User: What surface does this nanobody cover on its target, a carrier domain-containing protein from Streptomyces filamentosus?

Target: MTPSPRSATAAPTQEEATALVAGLLARLLELSPQDVDPGIPVSAYGIDSATSTLLAHEIEDACGIAVDLELLLGGPTVAEIAAEVTAGSRPARP

Starting nanobody: QVQLQESGGGLVQAGGSLRLSCAASGNLSDFDTVGWYRQAPGKEREFVAGIVLGVFRVYADSVKGRFTISRDNAKNTVYLQMNSLKPEDTAVYYCAVSNSVRVRDPRAADYWGQGTQVTVSS

Predicted starting complex, target first:
């Protein structure tokens, strides 16, 4: 097996995107990032639609990827949000 | 308050490499972002590379595959490794920190270093 060379400019991994989203959610909730479980629905943290909107804005501010607000309002896990960030990292916007 | 000091600039031939350093007087972990920016003569300051929340690295399209940002928390220093340099990379390079996650926007930066000149000859 020959692994592909890892480039510093490659698209973000699921792990990197998960860490970003967990960190942003922790900021909004005034938690430590270690207190965010990526496998639990974000609704378990008691977030509302206003917090979901802020999270979407912060993700876009950080990485330039617009996350569908309807996804966020559906109560996804942090891992599911990160998958959207990873999928959207392809150039879809100028 | 934080003071930032860039170093490592210089004159290099095209295809060459340089490593820039940005030493901070305050704790870089107190900020949401740290980034490298550059300004060529007659142009606006533009984003080069950044680290968001200590975990997420972002690069301008023009430097992807050639530049690598990194951070050494023990030395409170951020680095920019620049490989395969081109004359178009000639600029003054600045580091900056911010309490905003908008690392790609230089106007969101809160504190700036003094800059270090990088000149790439053809």
């Amino acid at each position: 097996m020959t692994p592909s060379p890892r480039s510093a400019t490659a698209a973000p991994t699921q792990e990197e995107a998960t860490a970003l989203v967990a960190g942003l959610l922790a900021r909004l909730l005034e938690l430590s990032p270690q207190d965010v479980d990526p496998g639990i629905p974000v609704s378990a943290y008691g977030i509302d639609s206003a917090t979901s909107t802020l999270l979407a804005h912060e993700i876009e501010d950080a990485c330039g990827i617009a996350v569908d607000l309807e996804l966020l309002l559906g109560g996804p896990t942090v891992a599911e949000i990160a998958a959207e960030v990873t999928a959207g990292s392809r150039p879809a916007r100028p | 308050q934080v003071q930032l000091q860039e170093s490592g600039g210089g004159l290099v031939q095209a295809g060459g490499s340089l490593r820039l350093s940005c030493a901070a007087s305050g704790n870089l972990s107190d900020f949401d972002t740290v980034g490298w920016y550059r300004q060529a003569p007659g142009k606006e300051r533009e984003f080069v590379a950044g680290i968001v929340l200590g975990v997420f690295r972002v690069y301008a399209d023009s430097v992807k595959g050639r530049f690598t940002i990194s951070r050494d928390n023990a030395k409170n220093t951020v680095y920019l490794q620049m490989n395969s340099l081109k004359p178009e990379d000639t600029a003054v390079y600045y580091c900056a920190v911010s309490n905003s996650v908008r690392v790609r926007d230089p106007r969101a930066a809160d504190y700036w270093g003094q800059g270090t000149q990088v000149t790439v000859s053809s």

Advisor: It covers two helical stretches, roughly E16 to R27 and E58 to C63, and adjoining loops, using mainly CDR2 and CDR3. Numbering is sequential along each chain, with no antibody scheme. All structures and binding outcomes here are computed, not measured.

User: Summarise the binding consequence of R to F at position 104.

Advisor: Enhanced predicted binding. In CDR3, arginine hydrogen-bonds to the backbone of target E60, whereas phenylalanine rests against C63 and G64. This helix end apparently suits a flat, nonpolar ring. The variant becomes the incumbent, the best design so far.

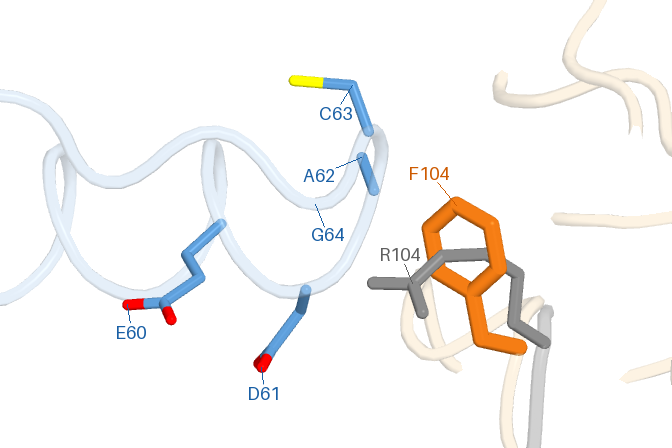
R to F at position 104 beside target E60 to G64, with the old side chain gray, the new one orange and target residues blue. The close-ups each come from a single predicted structure, whose polar contacts are dashed; the discussion ignores those that don't recur across predictions.

User: What would you expect from V to W at position 58?

Advisor: Expect much weaker binding. This CDR2 valine only grazes target A62, and with tryptophan no reliable bound arrangement emerges. The bulky ring may not fit, so the incumbent stands.

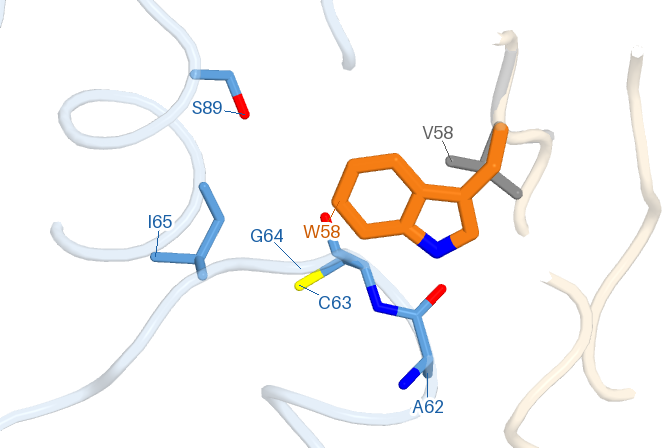
V to W at position 58, overlaid on the earlier pose near target A62, C63 and G64.

User: True or false: D to Q at position 32 binds less tightly than the incumbent.

Advisor: True, as predicted. The CDR1 aspartate forms a salt bridge with target R27. Glutamine retains a hydrogen bond but loses the charge attraction, which probably explains the drop. Aspartate stays.

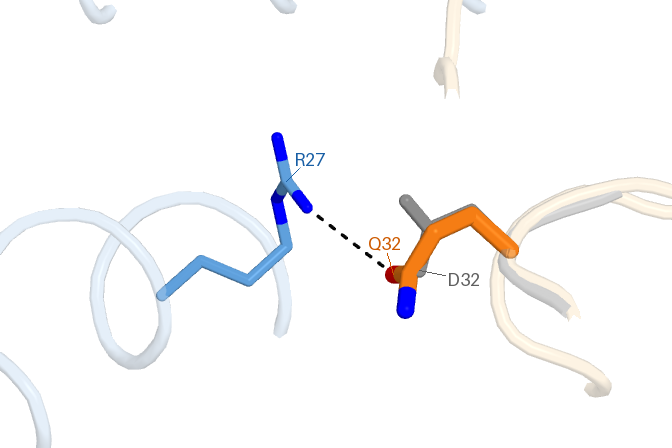
D to Q at position 32, with target R27.

User: Is binding gained or reduced with V to N at position 58?

Advisor: Gained, in the model. Valine's glancing contact with target A62 gives way to a hydrogen bond to that residue's backbone. Carbonyls at a helix end often lack partners, which could favor a small amide here. The mutation joins the incumbent.

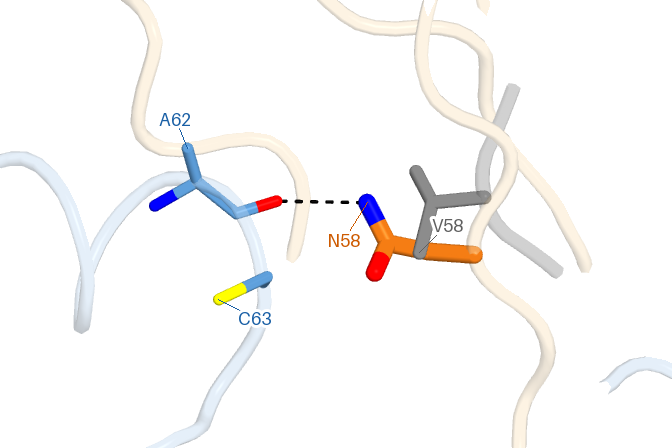
V to N at position 58, with target A62 and C63.

User: Predict the consequence of L to Y at position 53 for target engagement.

Advisor: Probably weaker engagement. The CDR2 leucine lies against target G23, L24 and R27. Tyrosine touches L20, G23 and L24, leaving R27, and binder V101 loses target E58. The larger ring seems to disturb the fit, so leucine remains.

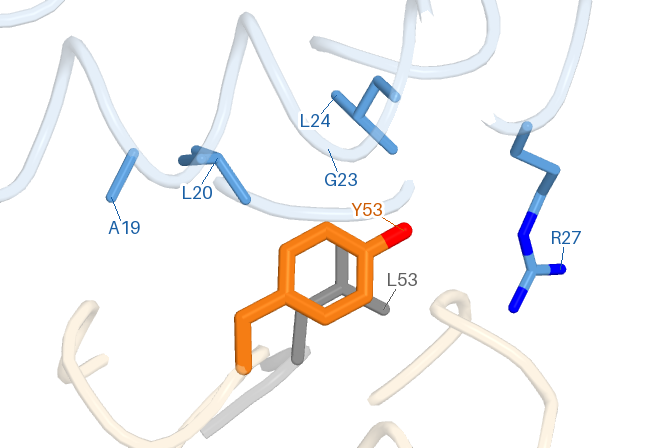
L to Y at position 53, with target L20, G23, L24 and R27.

User: Could R to E at position 102 weaken the interaction?

Advisor: Yes, it likely weakens it greatly. The CDR3 arginine leans on target D61. Glutamate does too, but brings two negative charges together, and binder V101 loses target A62. Repulsion is the plausible cause, and the mutation is dropped.

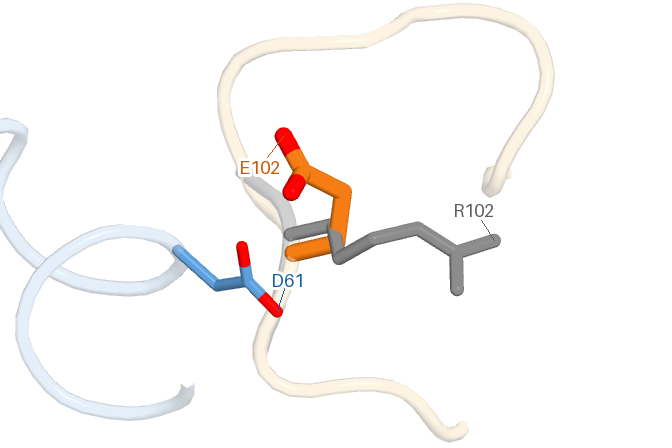
R to E at position 102, with target D61.

User: How would you summarise V to K at position 55?

Advisor: Sharply reduced predicted binding. In the incumbent, this CDR2 valine sits on target A19 and L20, while the lysine variant finds no dependable pose. A long, charged side chain presumably suits that nonpolar patch poorly. Valine stays.

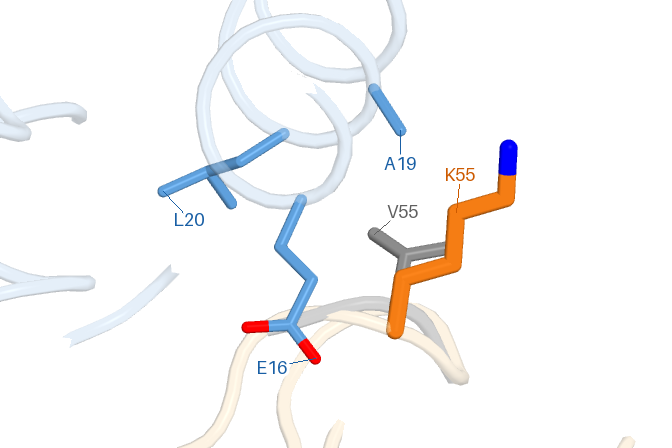
V to K at position 55, overlaid on the earlier pose near target E16, A19 and L20.

User: What should I expect from F to H at position 56?

Advisor: Expect far weaker binding. The CDR2 phenylalanine nestles among target P12, E16, A17, L20 and C63. With histidine, the model cannot place the binder confidently. A smaller, more polar ring probably serves this largely hydrophobic pocket badly, and the incumbent is unchanged.

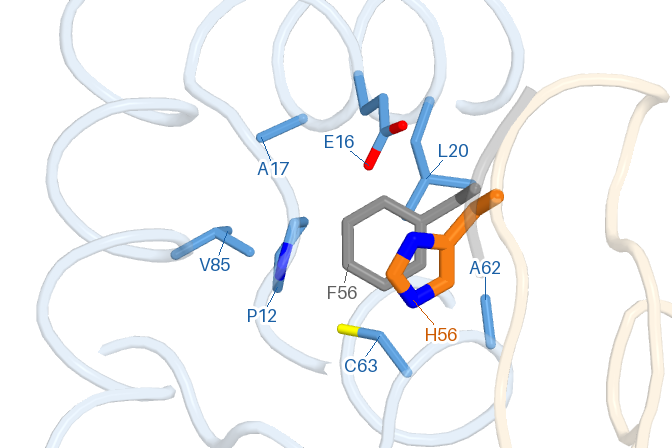
F to H at position 56, with target P12, E16, A17, L20 and C63.

User: True or false: V to A at position 52 loosens binding.

Advisor: True, the prediction is looser binding. The CDR2 valine contacts both target L20 and A62, spanning the two helices, and alanine scarcely reaches either. Binder L53 picks up L20, apparently without compensating. Valine is retained.

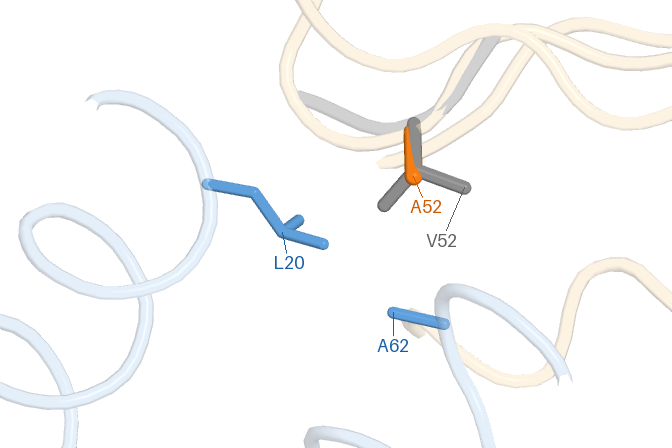
V to A at position 52, with target L20 and A62.

User: Does N to D at position 58 gain or reduce binding?

Advisor: It greatly reduces predicted binding. Aspartate trades the hydrogen bond to target A62 for salt bridges with R90 and R93 in the target's tail. Binder V101 gains D61 and F104 gains R93, but V52 loses A62, and F104 loses C63 and G64. The new charge pairs seem a poor exchange for that packing, so asparagine stays.

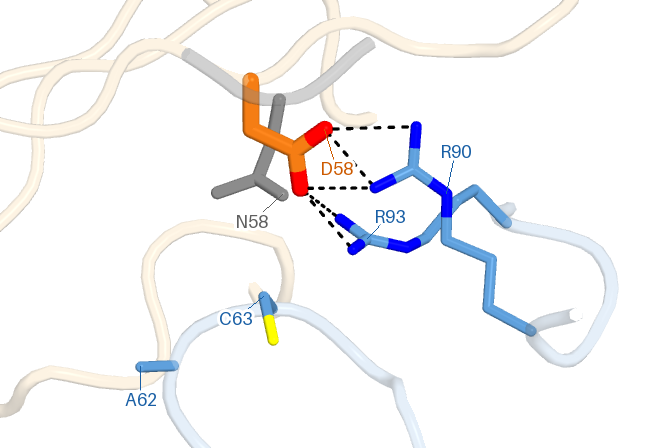
N to D at position 58, with target A62, C63, R90 and R93.

User: What do you predict for F to W at position 56?

Advisor: Probably stronger engagement. Tryptophan keeps all of phenylalanine's contacts and also reaches target V85, suggesting it fills the pocket better. Binder V101 gains target R27 and framework T68 gains A8, although binder R57 loses its salt bridge with E16. This is the new incumbent.

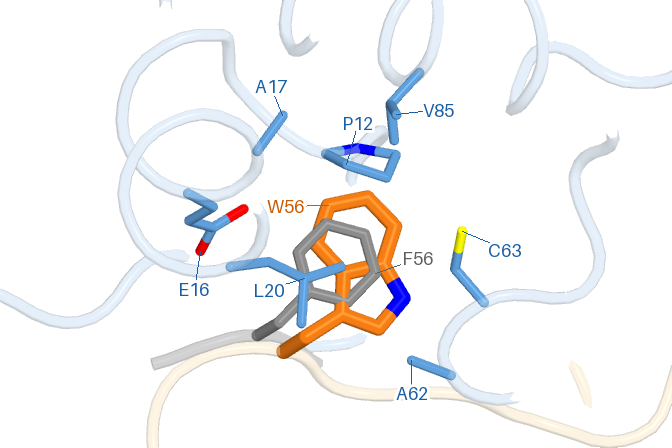
F to W at position 56, with target P12, E16, A17, L20, C63 and V85.

User: Could R to T at position 57 weaken binding?

Advisor: Unlikely; it should stay similar. This CDR2 arginine now merely brushes target A8. Threonine touches P5 and makes a backbone hydrogen bond with R6, while binder T68 loses A8. These exchanges near the target's N-terminus seem to matter little, and the incumbent holds.

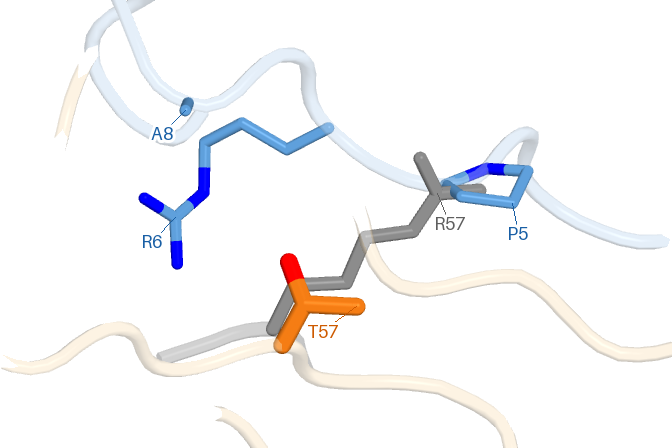
R to T at position 57, with target P5, R6 and A8.

User: Summarise the effect of N to H at position 58.

Advisor: Greatly reduced binding is predicted. Histidine rests on target C63 and forfeits asparagine's hydrogen bond to A62. Taken with valine, tryptophan and aspartate, this suggests the site prefers a compact, neutral residue, ideally one making that bond. Asparagine remains.

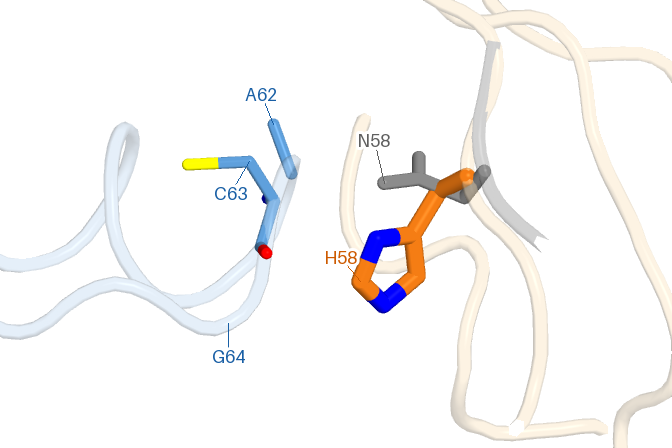
N to H at position 58, with target A62, C63 and G64.

User: What would you expect with W to Q at position 56?

Advisor: Expect much weaker binding. Of tryptophan's partners, glutamine keeps only target L20 and C63. Binder V52 loses L20 and T68 loses A8, though D32 gains packing against R27. As with histidine, the pocket appears to miss a large hydrophobic ring. Tryptophan stays.

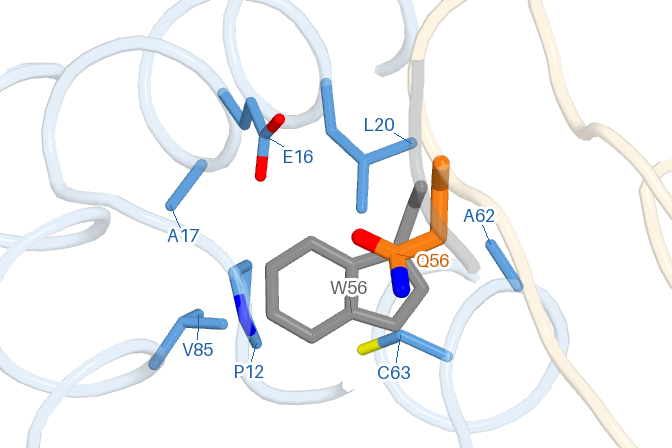
W to Q at position 56, with target P12, E16, A17, L20, C63 and V85.

User: True or false: Y to I at position 59 binds less tightly than the incumbent.

Advisor: False; predicted binding is roughly equal. The CDR2 tyrosine only skims target A8, and isoleucine has no consistent contact, so there is probably little to lose. Binder R57 comes near the like-charged target R6 without evident cost. Tyrosine is kept.

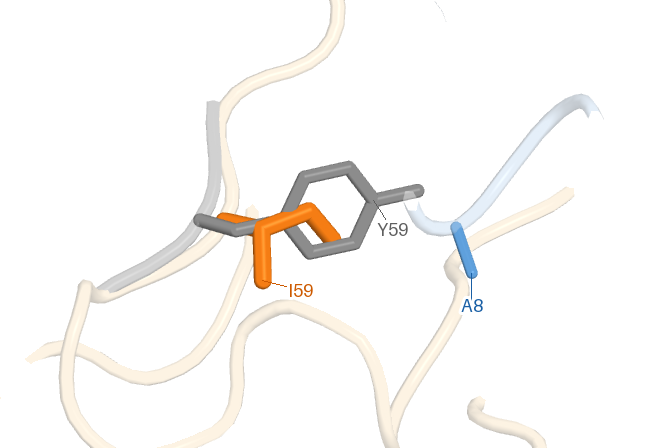
Y to I at position 59, with target A8.

User: Is binding gained or reduced with V to P at position 103?

Advisor: Neither; it is computed to be about the same. The CDR3 valine lightly touches target D61 and A62. Proline settles against A62, and binder V101 gains a backbone-to-backbone hydrogen bond with that residue. The contacts do not explain why this brings no benefit. The incumbent stands.

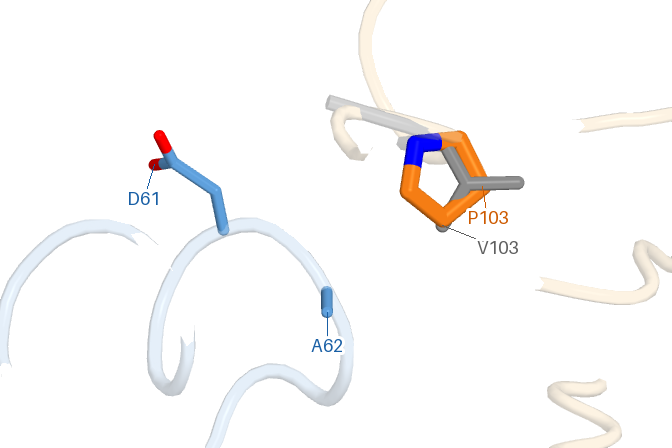
V to P at position 103, with target D61 and A62.

User: Which design is best overall?

Advisor: The one carrying R to F at position 104, V to N at position 58 and F to W at position 56. It is predicted to bind far better than the start, with a confidently modelled interface.

Final nanobody: QVQLQESGGGLVQAGGSLRLSCAASGNLSDFDTVGWYRQAPGKEREFVAGIVLGVWRNYADSVKGRFTISRDNAKNTVYLQMNSLKPEDTAVYYCAVSNSVRVFDPRAADYWGQGTQVTVSS

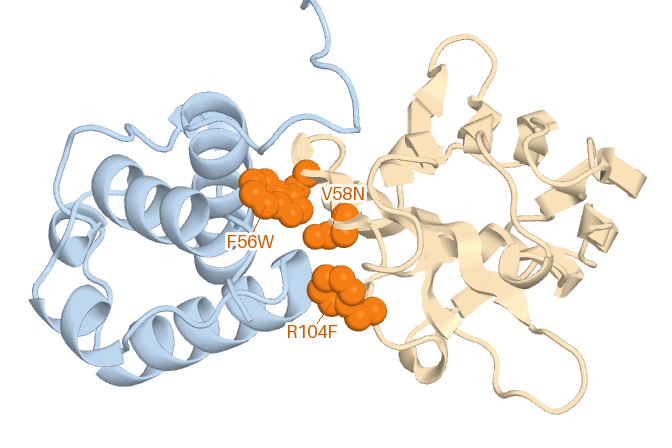
The whole final complex, with the target pale blue, the binder pale orange and side chains that differ from the start as orange spheres.

User: What does this target want from a binder?

Advisor: The predictions favor a hydrophobic core supplied by CDR2. Binder position 56 does best with a large aromatic reaching target L20, C63 and V85, and the medium-sized aliphatic V52, L53 and V55 cover the neighboring helix surface. In CDR3, F104 caps target C63 and G64, while V101, untested by any step, contacts both helices.

Around that core, they favor specific polar partners: binder D32 for target R27, a neutral amide at 58 for the A62 backbone, and arginine over glutamate at 102, beside target D61. Binder positions 57, 59 and 103 each tolerate the one mutation tried.

They argue against smaller, polar residues at 56, lysine at 55, shrinking 52, tyrosine at 53, neutralising 32, rings or negative charge at 58, and an acid facing target D61.